# Tuning a nanobody against a plant glutathione transferase

The starting design was a 117-residue nanobody, modelled with its CDR3 loop lying across a helical, aromatic patch of a glutathione transferase from the daisy family, Asteraceae. Nothing here was made or tested in a lab, so every structure and binding effect is a prediction.

Target sequence: MPNDAYEKAQARFWVKFIAEKCHRAIFKVISSHGEEQAVAEAHEQLQFLENELNVRGNKFFGGDNIGLVDICAGYTVFWAGAAEEAIGTEVVVTKDKFPKIREWCDNCINCQVVKDGLPPRESLVAYYKGWFGKP

Starting nanobody: QVQLVESGGGLVQAGDSLRLSCAASGRLDSDLYLGWFRQAPGKERERVASILWSGPSTDYADSVKGRFTISRDNAKRTLYLQMNTLKPEDTAVYYCAANLWYIGSYWGQGTQVTVSS

Here is the predicted structure of the unmutated complex.
Amino acid sequence: MPNDAYEKAQARFWVKFIAEKCHRAIFKVISSHGEEQAVAEAHEQLQFLENELNVRGNKFFGGDNIGLVDICAGYTVFWAGAAEEAIGTEVVVTKDKFPKIREWCDNCINCQVVKDGLPPRESLVAYYKGWFGKP
Amino acid sequence: QVQLVESGGGLVQAGDSLRLSCAASGRLDSDLYLGWFRQAPGKERERVASILWSGPSTDYADSVKGRFTISRDNAKRTLYLQMNTLKPEDTAVYYCAANLWYIGSYWGQGTQVTVSS
């Protein structure tokens, strides 16, 4: 089906973009304790995702049903929030900056297939505190 | 999958030096952190030192600053911990670890370091 091939290619592109650009940039913020240049880079990469979610206007990335991008990347805000709590920052993903990403991630983590892959939030906080926290 | 193997532990006297090695096999992403953790009997595991696999970023626990040095050789896929001026309180099992950016770590089996007075 022609539309399925196009949408599969788009899904593969965005999974890769989110992992390699968005998540890696957020990780640099976490590991640098919110260094200004790392924050600016993360905001720049997240803005591309925010714009795409705005253009699509769907509950999930590809429409009304959960799909590959949602499963692979819909945990972004849950993960970044826990990691930032661990290091004492709140600069990367907030309601005020990326409302579409936040709404999208909220939709995703309320699905069982995504929930099943999530650790307890306090475990994630403890993990990032162990690696990057200050005593 | 990544496997980590520590070596270089042993029994030494206070004031001595010891160098730990950690050989990594498998795929390591350049953005990962590797580190040394230790656990003394009856205590929780603690971070000793960490290093960015592809860059100069390092961090040390306050208790080892100035005495321990973490380093890496990317070509040999090996992580090192140079431990100078060892003290009895450094006695622990030392673990090599690699973080998974999401959650979890690959861990080695550990190497015992015992520092006698």
């Amino acid at each position: 089906m022609p539309n399925d091939a196009y949408e599969k290619a788009q899904a593969r592109f965005w999974v890769k973009f989110i992992a390699e650009k968005c998540h890696r940039a957020i990780f640099k913020v976490i590991s640098s304790h919110g260094e200004e240049q790392a924050v600016a880079e993360a905001h720049e990469q997240l803005q591309f995702l925010e714009n795409e979610l705005n253009v699509r206007g769907n509950k999930f990335f590809g429409g009304d049903n959960i799909g590959l991008v949602d499963i692979c990347a819909g945990y972004t805000v849950f993960w970044a929030g826990a990691a930032e709590e661990a290091i004492g920052t709140e600069v990367v993903v907030t309601k005020d900056k990326f409302p579409k990403i936040r709404e999208w991630c909220d939709n995703c983590i309320n699905c069982q297939v995504v929930k099943d892959g999530l650790p307890p939030r306090e475990s994630l906080v403890a993990y990032y505190k162990g690696w990057f926290g200050k005593p | 999958q990544v496997q980590l193997v520590e070596s270089g532990g042993g029994l030494v006297q206070a004031g001595d030096s010891l160098r730990l090695s950690c050989a990594a096999s498998g795929r390591l992403d350049s953005d990962l952190y590797l580190g040394w953790f230790r656990q003394a009997p009856g205590k929780e595991r603690e971070r000793v030192a960490s290093i960015l696999w592809s860059g100069p970023s390092t961090d040390y626990a306050d208790s080892v600053k100035g005495r321990f040095t973490i380093s890496r050789d990317n070509a040999k896929r090996t992580l090192y911990l140079q431990m100078n001026t060892l003290k009895p309180e450094d006695t622990a099992v030392y673990y090599c670890a690699a973080n998974l950016w999401y959650i979890g770590s690959y861990w080695g089996q550990g190497t015992q370091v015992t520092v006698s007075s």

Residues are numbered sequentially along each chain, rather than by an antibody scheme.

The nanobody surrounded target W131 with Y33 from CDR1, F37 and R47 from the framework, and A97, N99 and S105 from CDR3. Its R47 also hydrogen-bonded to the target backbone at G130, W131 and G133. Binder residues 100 to 104 made backbone hydrogen bonds to target Y127 and Y128, with W101 resting against target H23, F27 and W79. In CDR1, D31 formed a salt bridge with target R24.

Each round was compared with the baseline, the best design up to that point. Mutations always refer to the binder.

## Round 1: L100D

The L100D variant was predicted to gain affinity for the target. This CDR3 position hydrogen-bonded to target Y127 through its backbone, and the bond survived the swap. Elsewhere, binder R47 picked up contact with target F132, and binder I103 with target S123.

The leucine side chain had no evident packing role, so a polar replacement may have cost little, though the contacts don't fully explain the gain. L100D joined the baseline.

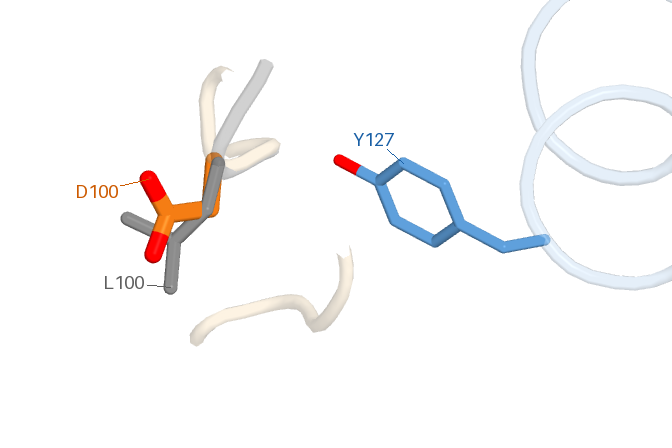
L100D beside target Y127, with the old side chain in gray, the new one in orange and target residues in blue. These views use one predicted model apiece and draw its polar contacts as dashes; the text goes by what most predictions agree on, which may be fewer bonds.

## Round 2: Y33V+I103S+G104N

Y33V+I103S+G104N gave a worse binder in the prediction. In CDR1, valine kept the tyrosine's contacts with target F27, W131 and F132 but could not hydrogen-bond to target S31. In CDR3, S103 traded the isoleucine's packing against target P119, S123, L124 and Y127 for hydrogen bonds to Y127 and Y128, while N104 lost the glycine's backbone bond to Y127.

Binder D100 and W101 lost their backbone bonds too, although N99 and S105 found new bonds to target Y127. The loop seemed to have rearranged at a net cost, and the set was dropped.

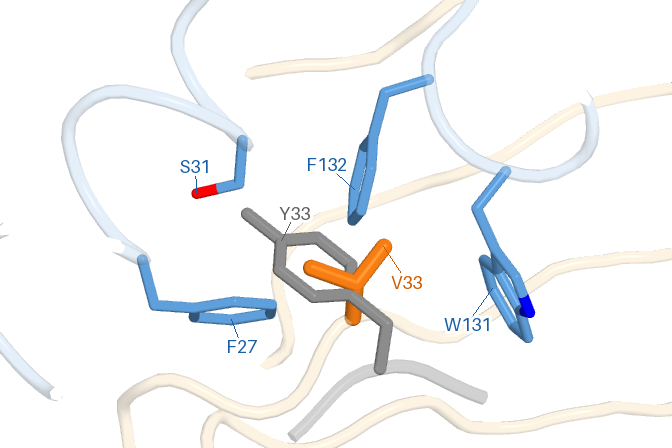
Y33V with target F27, S31, W131 and F132.

## Round 3: N99I

For the N99I variant, the modelled interface bound about the same. The CDR3 asparagine had leaned on target W131, whereas isoleucine also reached F27, Y127 and F132, a natural setting for a hydrophobic side chain.

However, binder Y33 lost its bond to target S31 and its contact with W131, which may have offset the gain. The baseline stayed as it was.

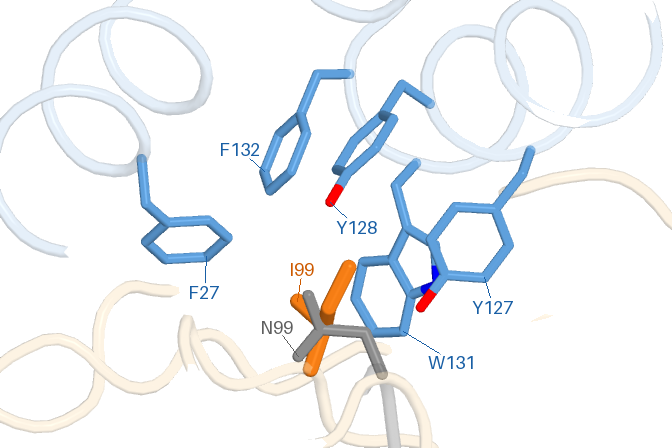
N99I among target F27, Y127, Y128, W131 and F132.

## Round 4: L34I+G35Y+A97V

As a result of L34I+G35Y+A97V, much predicted affinity was lost, and the nanobody could no longer be placed reliably. In the baseline, L34 and G35 of CDR1 had only grazed target W131, while A97 of CDR3 sat against it.

Enlarging both a glycine and an alanine beside that ring plausibly crowded it, but no single mutation could be blamed. None was kept.

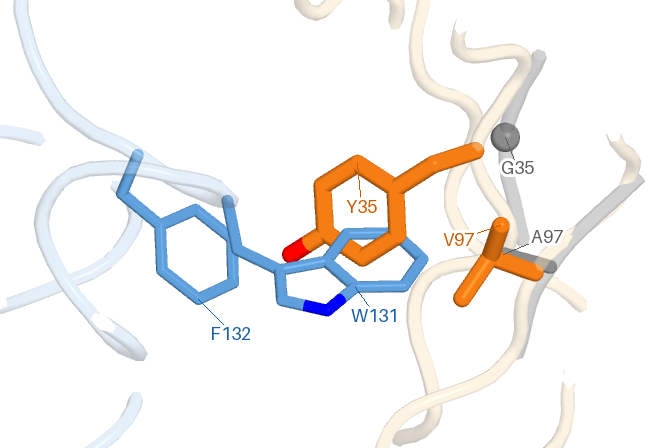
G35Y and A97V near target W131 and F132, with the variant laid onto the earlier design's pose.

## Round 5: D31P+Y102W+S105F

Introducing D31P+Y102W+S105F sharply lowered predicted binding and left no trustworthy bound structure. Proline removed the CDR1 charge that paired with target R24, and phenylalanine removed the CDR3 hydroxyl that bonded to target W131. Tryptophan added bulk where binder Y102 had fitted against target Y75, W79 and P119.

Any of these could have done the damage, and the variant was discarded.

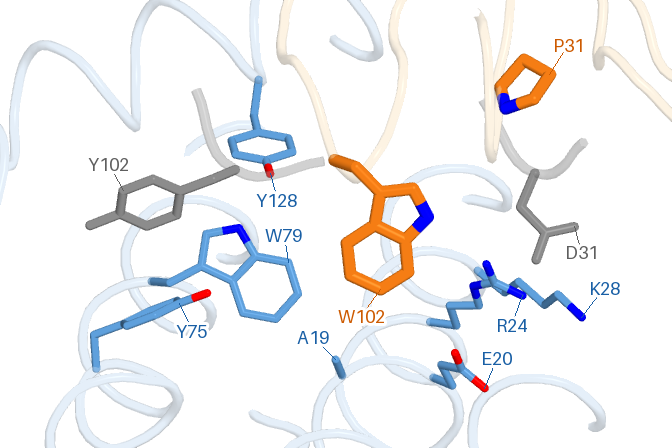
Y102W and D31P, laid onto the earlier design's pose, with target A19, E20, R24, K28, Y75, W79 and Y128.

## Round 6: L34M+I103D+G104I

The L34M+I103D+G104I variant was expected to lose affinity. Neither M34 in CDR1 nor I104 in CDR3 held a lasting contact with the target. D103 gave up the isoleucine's hydrophobic patch, instead resting on target Y128 and hydrogen-bonding to it and W79.

As in round 2, the backbone bonds from binder positions 100, 101 and 104 disappeared, and the new polar contacts apparently did not compensate. The baseline was unchanged.

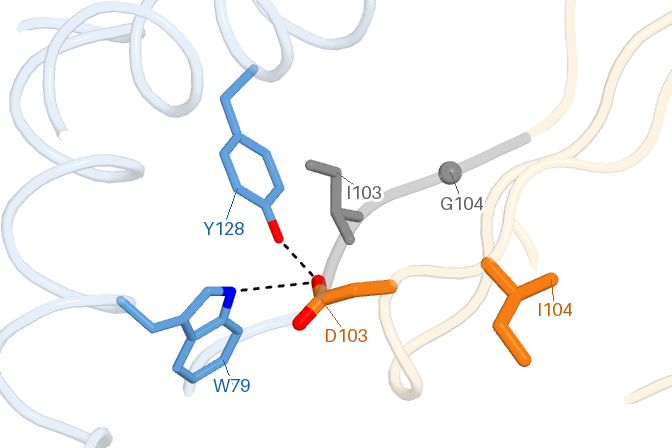
I103D and G104I with target W79 and Y128, the old binder laid onto the new pose.

## Round 7: Y33V+N99I+G104N

Y33V+N99I+G104N made a better binder, by prediction. V33 and I99 both met target F27, W131 and F132, with I99 also reaching Y127, while N104 only brushed Y127. Several backbone bonds were lost again, but binder Y102 gained a hydrogen bond to target E20, and binder I103 now touched target W79.

N99I had been neutral alone, and the other two mutations had appeared in a losing set. One reading is that the smaller residue at 33 let isoleucine settle into their shared aromatic patch, although G104N may also have contributed. All three were carried forward.

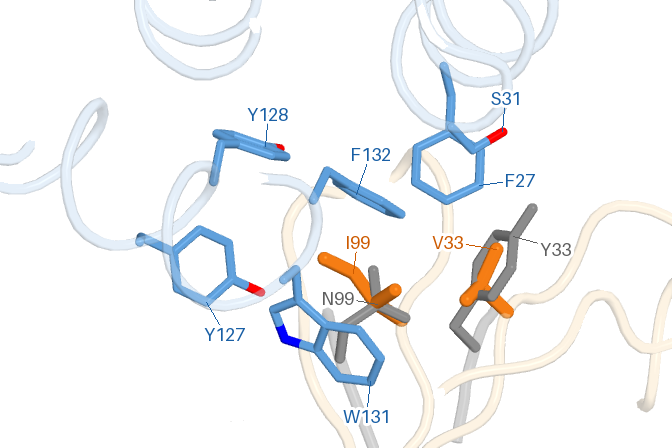
Y33V and N99I with target F27, S31, Y127, Y128, W131 and F132.

## Round 8: I99V+Y102K+I103L

With I99V+Y102K+I103L, the interface was computed to bind no differently, or nearly so. Within CDR3, the shorter V99 kept target Y127 and W131 but lost F27 and F132. K102 gave up the tyrosine's contacts with target A19 and E20, while L103 reached target F27 and stayed against W79 and Y128.

Leucine may have covered some of the surface that valine vacated. With no clear advantage, the set was not adopted.

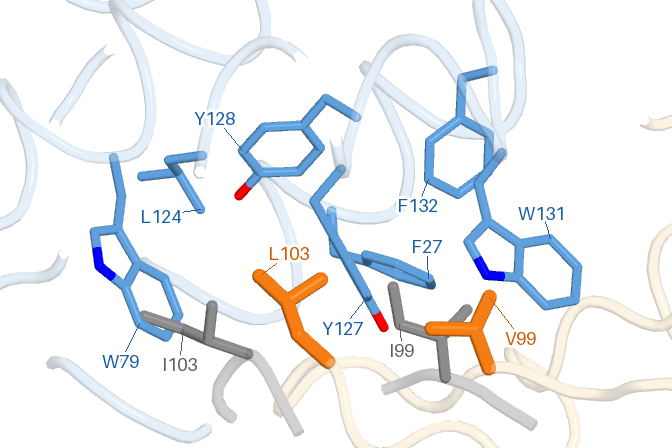
I103L and I99V with target F27, W79, L124, Y127, Y128, W131 and F132.

## Round 9: W101Y

As a result of W101Y, affinity was lost in the model. Tyrosine touched the same target residues as the CDR3 tryptophan, E20, R24 and F27, but the hydrogen bonds from binder Y102 to target E20 and from binder S105 to target W131 vanished.

The broader tryptophan ring probably covered this helix better and helped to seat the loop. W101 stayed.

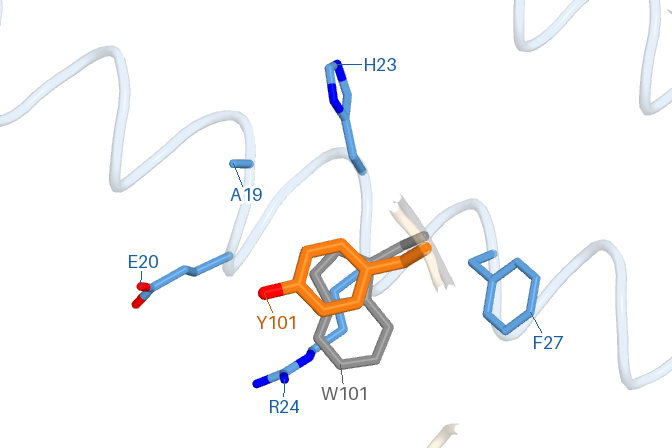
W101Y against target A19, E20, H23, R24 and F27.

## Round 10: D29E+D31G+W101Y

Introducing D29E+D31G+W101Y lowered predicted binding steeply, and no dependable pose emerged. In CDR1, D29 had been marginal to the interface, but D31 had paired with target R24 and leaned on K28.

Since W101Y alone cost less, the CDR1 mutations seemed to add to the harm, with the lost salt bridge the likelier cause. The set was rejected.

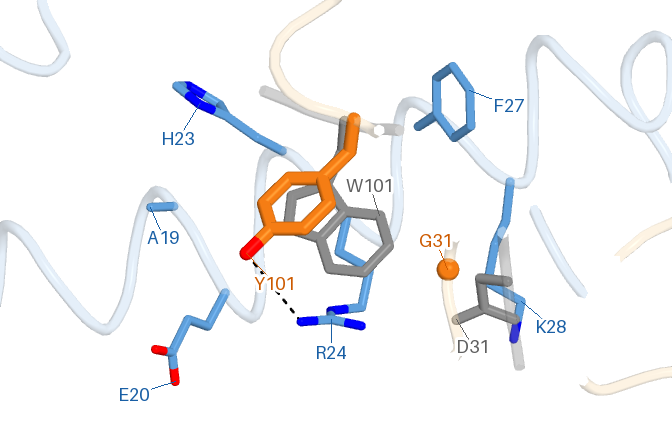
W101Y and D31G with target A19, E20, H23, R24, F27 and K28.

## Round 11: I99W+D100M+N104I

The I99W+D100M+N104I variant was predicted to lose a great deal of affinity, and its position on the target was uncertain. Of these CDR3 residues, D100 and N104 had made only glancing contact, while I99 was nestled among target F27, Y127, W131 and F132.

Tryptophan was plausibly too large for that space, though this round did not isolate it. Nothing was retained.

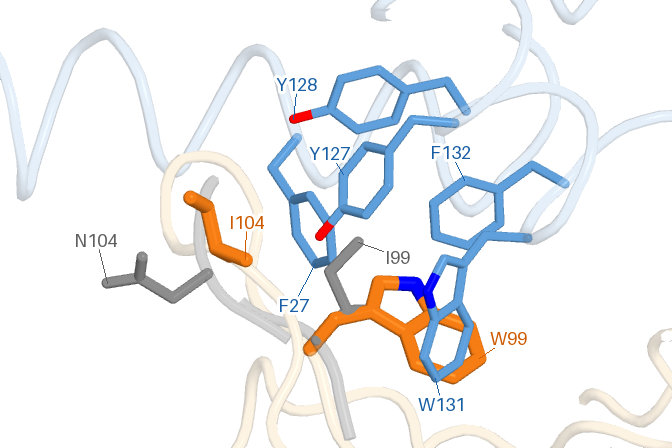
I99W and N104I, laid onto the earlier design's pose, with target F27, Y127, Y128, W131 and F132.

## Round 12: A97I

A97I produced a far worse binder in the calculation. Isoleucine still touched target W131 from the base of CDR3, but binder S105 lost its hydrogen bond to that ring, and binder I99 lost contact with target F132.

The extra bulk probably disturbed the fit around W131, consistent with round 4, which included A97V. Alanine remained.

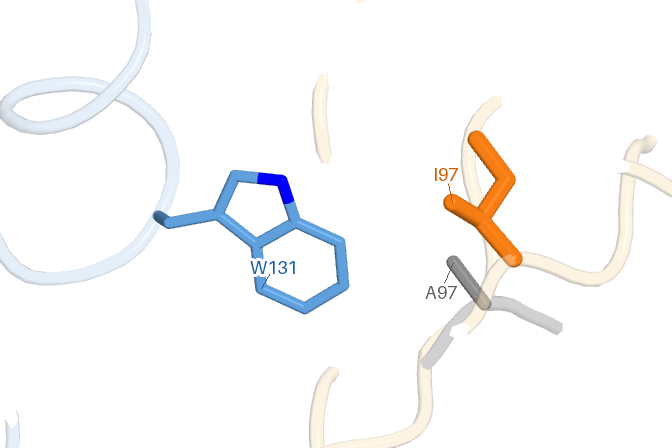
A97I next to target W131.

## Round 13: S57R+Y102R+I103S

For S57R+Y102R+I103S, the predicted interface bound better. In CDR2, S57 had made no consistent contact, but the longer arginine reached target S32 and hydrogen-bonded to H33. In CDR3, R102 gave up target A19 and E20 and merely skimmed H23. S103 left target Y75 and W79, kept the backbone bond to Y127 and added a hydrogen bond to Y128. Binder D31 also gained a salt bridge with target K28.

I103S had been part of the loss in round 2, so its effect may depend on its neighbours, or the arginines may have driven the gain. All three entered the baseline.

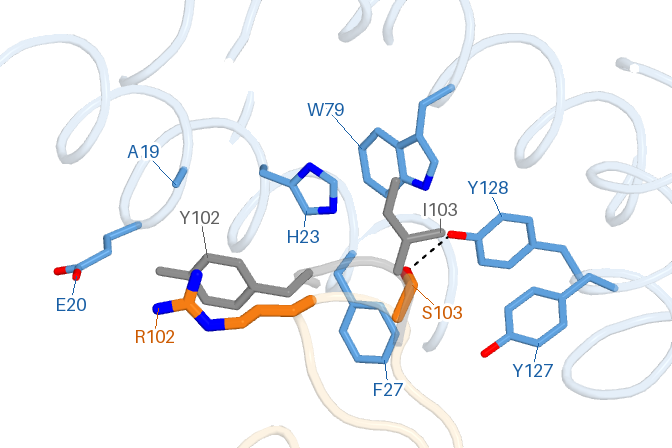
I103S and Y102R with target A19, E20, H23, F27, W79, Y127 and Y128.

## Round 14: I99Y

As a result of I99Y, predicted affinity fell a long way. Tyrosine kept all of the isoleucine's partners and added a hydrogen bond to target Y128. However, binder S103 lost its backbone bond to target Y127 and its packing against Y128, and binder R47 lost its bond to target G130.

The ring apparently made its own contacts by displacing others, echoing the suspicion about I99W. I99 was kept.

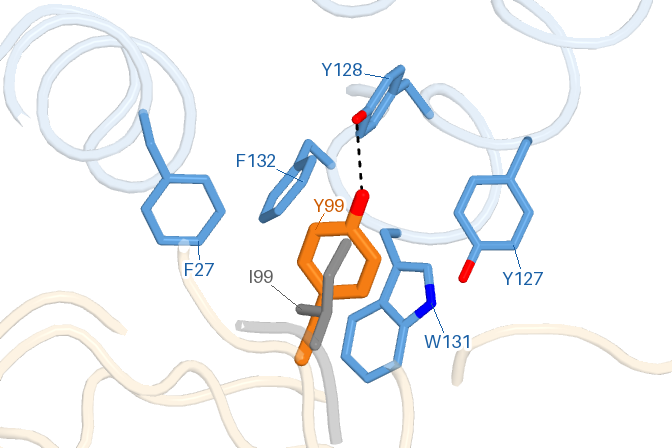
I99Y among target F27, Y127, Y128, W131 and F132.

## Round 15: D29L+S30D+R102L

Introducing D29L+S30D+R102L was computed to lower binding. All three positions were peripheral, with 29 and 30 in CDR1 near target R24, and 102 in CDR3 near target H23. Neither new leucine found a real surface to rest on, and D30 formed no salt bridge.

Binder W101 lost its packing against target A19 and E20, and binder R47 its bond to target G130, which suggests an indirect cost. The mutations were left behind.

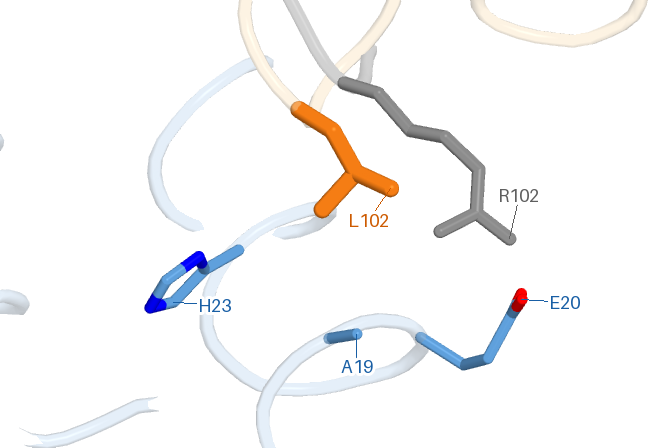
R102L near target A19, E20 and H23.

## Round 16: W101D

The W101D variant was expected to lose affinity. The CDR3 tryptophan had spanned target A19, E20, H23, R24 and F27, whereas aspartate reached only R24 and F27.

D101 did form a salt bridge with target R24, but binder D31 lost its own, and binder R102 ended up near that same positive charge. The mutation seemed to trade one ion pair for another while giving up a broad surface, so it was not kept.

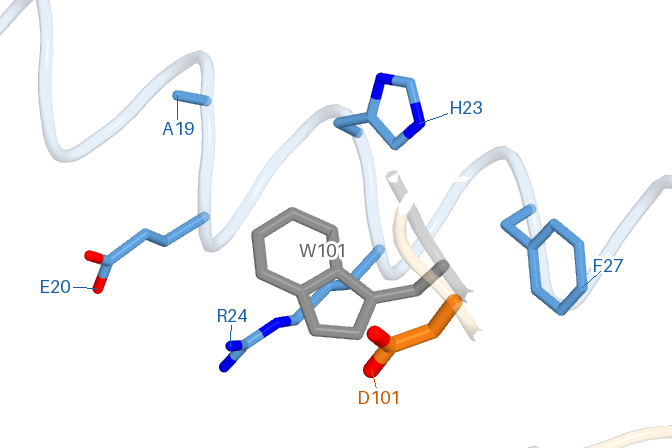
W101D with target A19, E20, H23, R24 and F27.

## The resulting design

The best design came from round 13 and carried Y33V+S57R+N99I+L100D+Y102R+I103S+G104N. It was predicted to bind far better than the start, with a confidently modelled interface.

Final nanobody: QVQLVESGGGLVQAGDSLRLSCAASGRLDSDLVLGWFRQAPGKERERVASILWSGPRTDYADSVKGRFTISRDNAKRTLYLQMNTLKPEDTAVYYCAAIDWRSNSYWGQGTQVTVSS

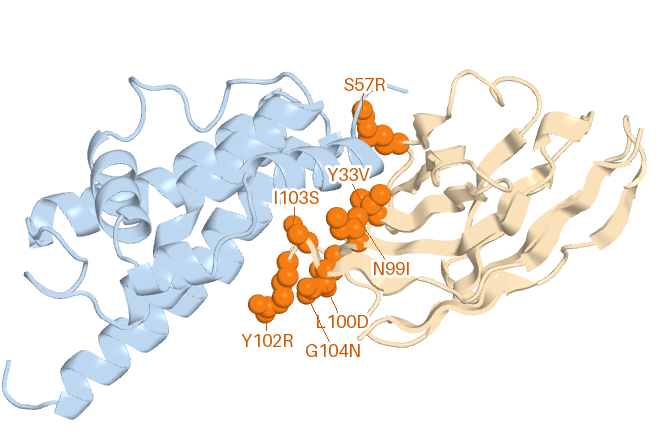
The whole final complex, with the target in pale blue, the binder in pale orange and the side chains that differ from the start as orange spheres.

## What this target wants from a binder

The predictions favor a close fit around target W131 and its aromatic neighbours F27, Y127 and F132. On the binder, that means a small alanine at 97 and compact hydrophobic residues at 33 and 99, with valine and isoleucine doing well in the same design. Framework F37 and R47, never varied, complete the site, and S105 hydrogen-bonds to the target's W131.

Along the target helix from A19 to K28, the models favor a broad tryptophan at binder position 101 and an aspartate at 31 facing the target's R24 and K28. Arginine at binder 57 and serine at 103 add hydrogen bonds to target H33 and Y128, though their benefit was seen only in combination. Aspartate was preferred to leucine at binder 100, and position 102 appeared to tolerate long, basic side chains.

The predictions argue against added bulk at binder 97, aromatic rings at 99, shrinking W101 and, less directly, removing the charge at 31. A new contact was not enough on this target when it came at the expense of those already holding the nanobody in place.